The target is a bacterial nuclear transport factor 2 family protein.

Target sequence: MEISTDPGREVFEAIDLPQNGAIGDEPAAIAQALYGTQEFIEGNYTEESLFVGMDPTQAVLLFTRLGLADDSVRGIRYRLEFVPYEGEQWELVWAGQQFMCWPGRGHENWETELCY

Starting minibinder sequence: QEIVKVEVELPDGRKFEKEIDVNMMYAYDDGNRYEYVLVKDGYVMYIFVYRDGDKWKVEIVVEPLKLKQ

The two are predicted to dock like this:
């Protein structure tokens, strides 16, 4: 059982794919451009990309944002699935999300339930 | 569980330490190579972790975060 820490699609809430920016050279770069910060943020905010699956036909990436300035949501974790696209590129074909809440605002593990 | 501690120096001279659990990463090259990408403080850090004999080696490339225009 060498494989995967991949949680699978079933523990994420599926979300709509964007109309633009879903194709690019690297899955982590696509994820950052689509779901990452739109401005420079210093301090406790981070973004992390972790591959949980990769072969010639698919790449599966967990993209995690932690330290959000939101009152209730501490982090958002995305499961992003990519397939090859012409010219050694990747195309995003499935996306889902989970939340982690600040203490006292809901669940403090990764779940699909909204924070309050 | 196997933790690799990495010290990253940013181009502006700031330093921080990152602990990487290699058992949580997908392995390339028959389990000998791992890739981790971290964005912090306006930088993108590509962290490559290799198994070399009985030791871990780390290579880091740091670039400015480029925001889509």

All structures and effects on binding here are computed rather than measured, and reflect a model's judgement of the predicted interface.

Variant 1. What does V22I+M45F, in a loop and the fourth strand of the binder, do to binding?

Result: Computed binding goes up greatly. Neither position has a steady contact with the target before or after, but binder Met24 now rests against target Leu50. The bulkier hydrophobic side chains may adjust the binder's own packing, though their shares of the gain cannot be separated. Both mutations are carried forward into the parent sequence, the best design so far.

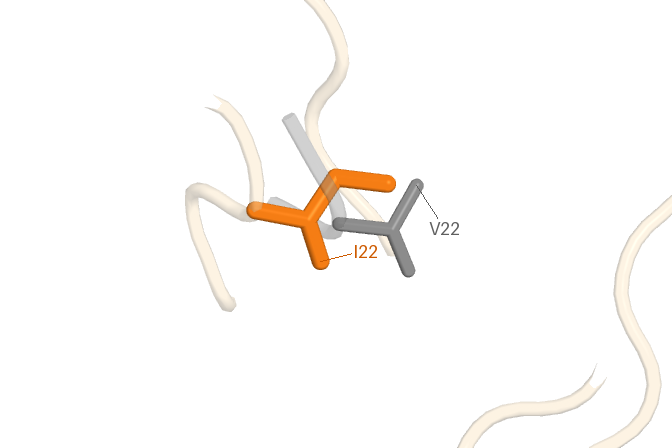
The V22I site, with the old side chain gray and the new one orange; target residues, blue in close-ups, are too distant to appear. Only one of the repeated predictions is pictured each time, with dashes for its possible hydrogen bonds; the text follows the consensus of the predictions, so the two can differ.

Variant 2. How does V39R, in the binder's third strand, compare with the parent sequence?

Result: It is predicted to bind worse. Binder Val39 lies against target Glu47, and their backbones share a hydrogen bond. Arginine keeps both contacts, adds a salt bridge to Glu47 and reaches target Gln32, but binder Leu67 loses touch with target Thr37. The long side chain may cost more in nearby packing than its charge pair returns.

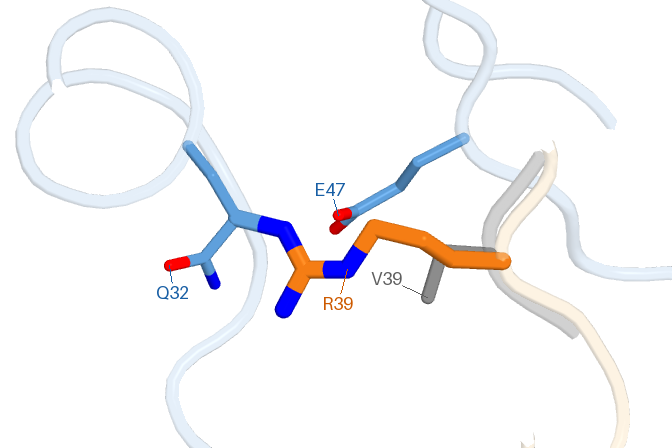
V39R beside target Gln32 and Glu47.

Variant 3. What follows from Y36K+V39S, both in the binder's third strand?

Result: The pair is predicted to weaken binding sharply. In the parent sequence, binder Tyr36 hydrogen-bonds to target Glu48 and lies against both it and Leu50, while binder Val39 meets target Glu47. The variant cannot be placed reliably on the target. Lost nonpolar packing is a plausible cause at either position.

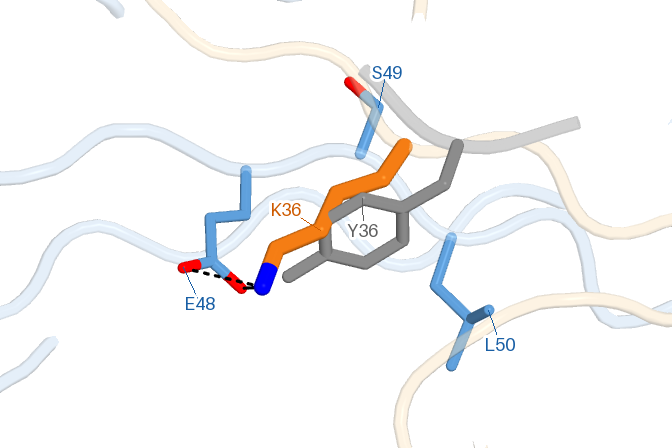
Y36K with target Glu48, Ser49 and Leu50.

Variant 4. How does the binder fare with the loop mutations M25F+L65I?

Result: Computed binding drops steeply. Binder Met25 originally touches target Leu50, and binder Leu65 touches target Phe40; the variant's contacts are too uncertain to describe. Both replacements are hydrophobic, which suggests that shape matters at one or both sites.

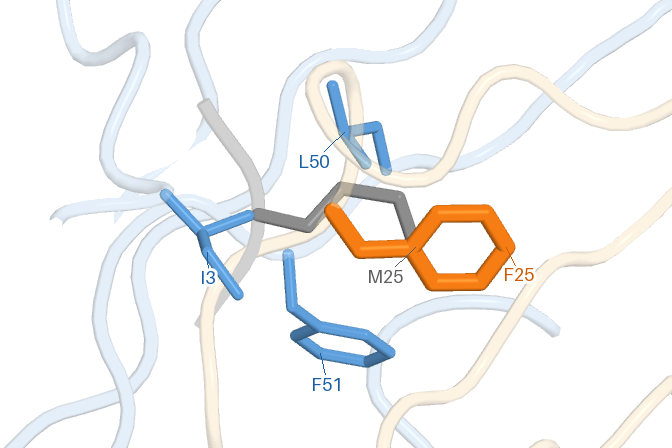
M25F near target Ile3, Leu50 and Phe51.

Variant 5. What is the effect of K18P+K40Y, in the binder's second and third strands?

Result: Predicted binding goes down. Proline removes the salt bridge from binder Lys18 to target Glu48 and generally suits strands poorly. Binder Tyr40 touches target Gly43 and Thr46 but lacks the hydrogen bond that lysine made to the Gly43 backbone. Either lost polar contact could be responsible, and a new contact between binder Met24 and target Leu62 apparently fails to compensate.

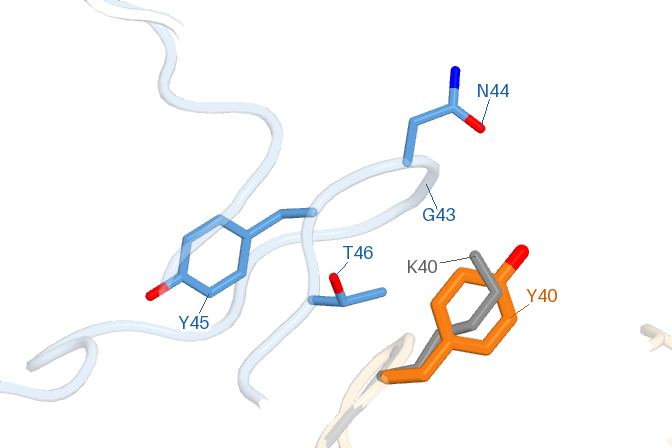
K40Y alongside target Gly43, Asn44, Tyr45 and Thr46.

Variant 6. What happens with D41E+L67M, at two loop positions of the binder?

Result: This variant is predicted to bind much worse. In the parent sequence, binder Asp41 hydrogen-bonds to the backbone of target Gly43, and binder Leu67 nestles against the target loop from Thr37 to Phe40. Although both mutations are chemically conservative, no dependable bound arrangement emerges, and this variant alone cannot show which is at fault.

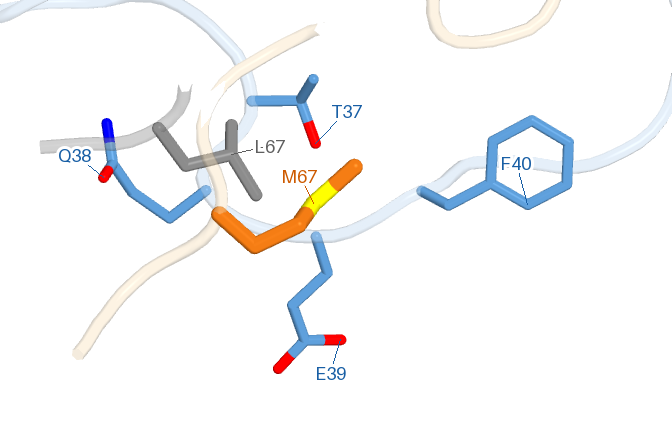
L67M with target Thr37, Gln38, Glu39 and Phe40.

Variant 7. How does Y36R, in the binder's third strand, affect the complex?

Result: It is predicted to weaken binding greatly. Arginine could in principle pair with target Glu48, but the model finds no convincing placement for the binder. This single mutation shows that binder Tyr36 matters, probably because it offers a hydrogen bond to Glu48 together with a flat ring to cover target Leu50.

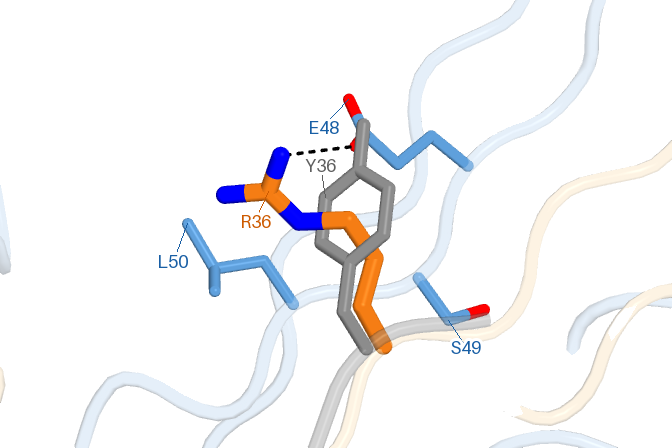
Y36R next to target Glu48, Ser49 and Leu50.

Variant 8. What does V39P+K66V do, changing the binder's third strand and its tail?

Result: Computed binding falls a long way, and the variant's position on the target is uncertain. Binder Lys66 only grazed target Gln32, whereas binder Val39 paired its backbone with target Glu47. Proline lacks an amide hydrogen and tends to disrupt strand pairing, so it is the likelier cause, although it is not tested alone.

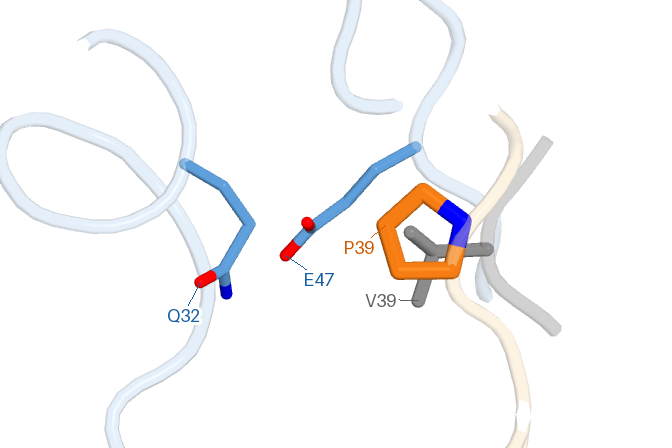
V39P near target Gln32 and Glu47, with the variant superimposed on the parent sequence's pose.

Variant 9. What comes of the binder loop mutation D41E by itself?

Result: Computed binding is essentially unchanged, and the parent sequence keeps Asp41. Glutamate preserves the charge and the hydrogen bond to the backbone of target Gly43, and adds a contact with target Glu42 to no evident benefit. This points to L67M, alone or in combination with D41E, as the problem in variant 6.

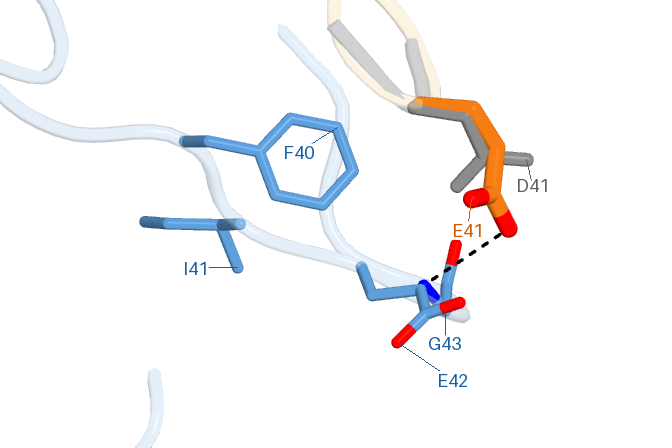
D41E beside target Phe40, Ile41, Glu42 and Gly43.

Variant 10. How does Y26M, in a binder loop, change binding?

Result: The variant is predicted to bind far worse. Binder Tyr26 shares a backbone hydrogen bond with target Phe51 and lies across Phe51, Gly53 and Met54. Methionine touches only target Val52 and Gly53 and loses that bond. Elsewhere, binder Lys40 and Asp41 lose their hydrogen bonds to target Gly43, binder Val37 meets target Ala28, and binder Glu35 approaches the like-charged target Glu26. Such scattered changes suggest that the whole binder shifts without the ring.

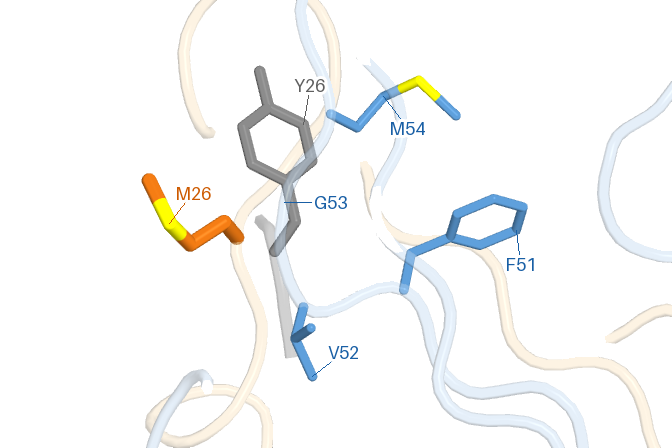
Y26M with target Phe51, Val52, Gly53 and Met54.

Variant 11. What is the outcome of V39K in the binder's third strand?

Result: Computed binding goes down sharply. Like arginine, lysine retains the backbone bond to target Glu47, forms a salt bridge with it and touches target Gln32. Binder Leu67 now loses contact with target Thr37, Gln38 and Glu39. The wider loss accompanies a larger drop than with V39R, supporting the inference that Leu67 packing is worth more than this salt bridge.

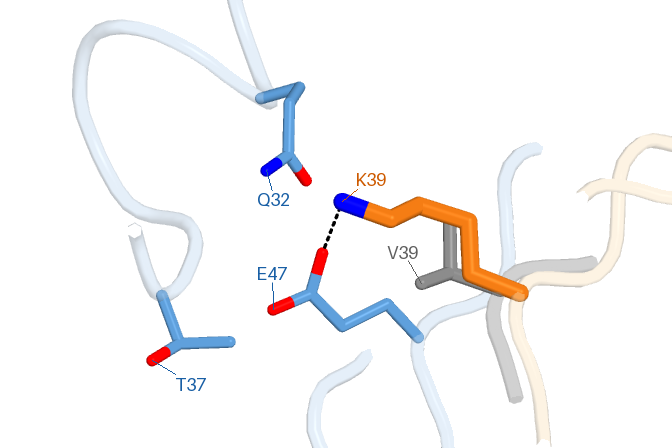
V39K among target Gln32, Thr37 and Glu47.

Variant 12. How does M25E+V39N, in a loop and the third strand of the binder, turn out?

Result: These mutations are predicted to weaken binding severely, leaving no trustworthy model of the complex. Glutamate puts a charge where binder Met25 met the nonpolar target Leu50. Asparagine is more polar and less suited to a strand than the valine that lay against target Glu47. Either change could explain the loss.

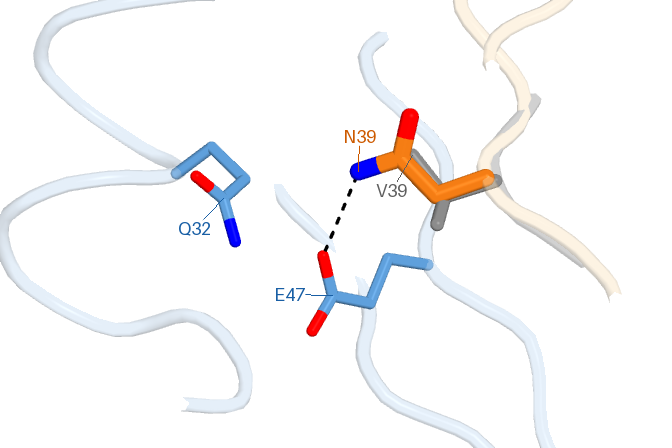
V39N near target Gln32 and Glu47.

Variant 13. What does the binder loop mutation Y26I do?

Result: Predicted binding is much weaker. The binder has no reliable placement, so the fate of its contacts with target Phe51, Gly53 and Met54 is unknown. Isoleucine is hydrophobic but short and branched, and probably cannot cover this patch as a flat ring does.

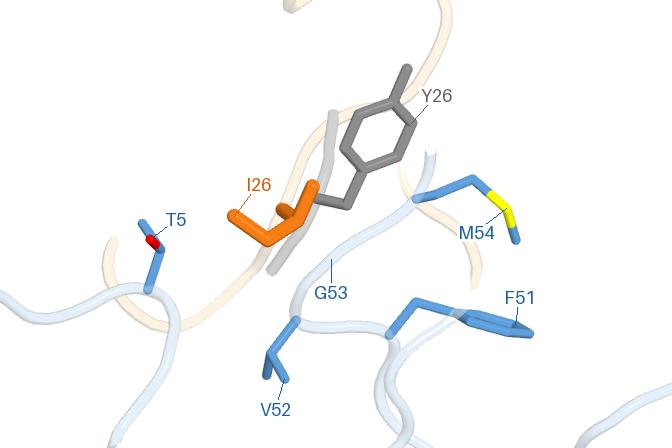
Y26I with target Thr5 and the stretch from Phe51 to Met54.

Variant 14. What does N23S do in the same binder loop?

Result: It is predicted to strengthen binding. Binder Asn23 made a backbone hydrogen bond with target Thr5, whereas serine only brushes that residue, so these contacts do not explain the gain. N23S joins V22I+M45F in the parent sequence.

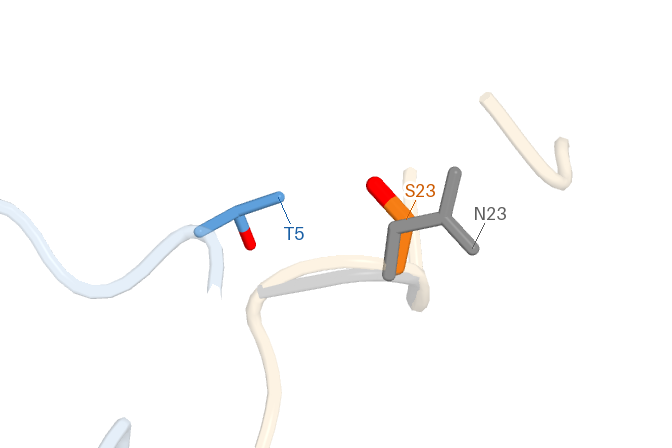
N23S beside target Thr5.

Variant 15. How does K18T+K68R, in the binder's second strand and tail, compare with the updated parent sequence?

Result: Computed binding goes down. Binder Lys68 hardly reached target Gln38, while arginine lies against target Ala33 and hydrogen-bonds to its backbone. Binder Thr18, however, gives up the salt bridge to target Glu48 and has no steady contact in its place. That loss may outweigh the new bond, though the two effects are not isolated.

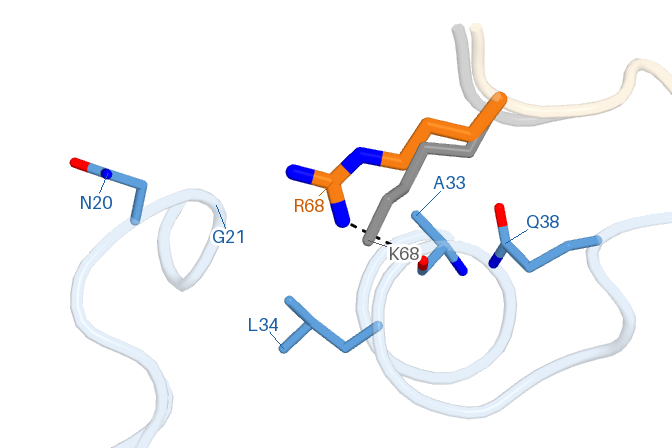
K68R with target residues including Ala33, Leu34 and Gln38.

Variant 16. What happens when the binder loop carries Y26L?

Result: The variant is predicted to bind much worse. Leucine keeps the backbone bond to target Phe51 and still touches Phe51, Gly53 and Met54, while binder Met24 trades target Leu50 for Pro7. These contacts do not readily explain so large a drop. Together with Y26M and Y26I, it suggests that an aliphatic side chain cannot reproduce the fit of tyrosine's broad ring.

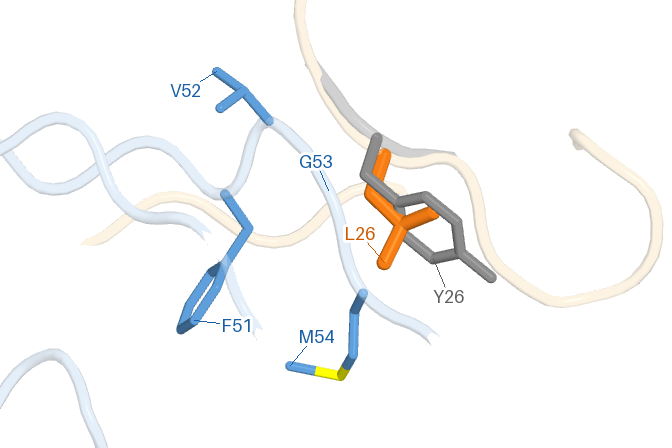
Y26L alongside target Phe51, Val52, Gly53 and Met54.

Variant 17. What is the effect of K18V+S23H, in the binder's second strand and a loop?

Result: Computed binding falls steeply. Binder His23 sits more fully against target Thr5 than serine did, while binder Val18 loses the salt bridge to target Glu48. Every variant that replaces Lys18 fares worse, which suggests that the bridge helps, but each includes another mutation, and this one also removes the beneficial Ser23.

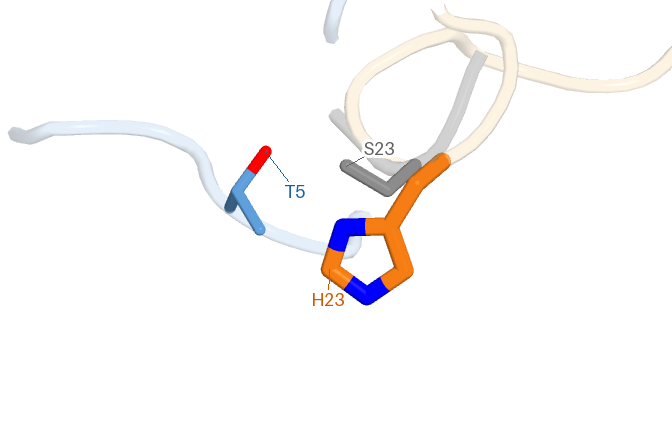
S23H next to target Thr5.

The best design overall carries V22I+N23S+M45F and is predicted to bind far better than the starting minibinder, with a confidently modelled interface.

Final sequence: QEIVKVEVELPDGRKFEKEIDISMMYAYDDGNRYEYVLVKDGYVFYIFVYRDGDKWKVEIVVEPLKLKQ

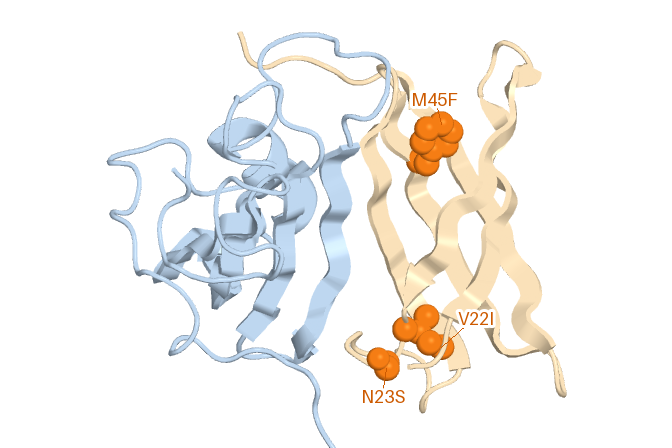
The final complex, with the target pale blue, the binder pale orange and the side chains that differ from the start as orange spheres.

The predictions favor a binder that pairs a strand with the target's, through backbone hydrogen bonds from binder Val37 and Val39 to target Ser49 and Glu47. Along that binder strand, they prefer compact valine at position 39 and tyrosine at 36, covering target Glu48 and Leu50. Binder Lys18 probably helps by pairing with Glu48. Binder Lys40 and Asp41 bond to the backbone of target Gly43, and glutamate serves about equally at 41.

Packing flanks this strand. On one side, the predictions favor binder Tyr26 across target Phe51, Gly53 and Met54, with binder Met24 and Met25 on target Leu50. On the other, binder Leu65 and Leu67 cover the target loop around Phe40. The computed gains come from positions with little or no direct contact: a small serine at binder position 23 and the hydrophobic pair Ile22 and Phe45.

The predictions argue against aliphatic replacements for binder Tyr26, long positive side chains at 36 or 39 and, less certainly, proline in the strands or any change that loosens Leu67. Here, a new salt bridge is not expected to repay the loss of well-fitted packing.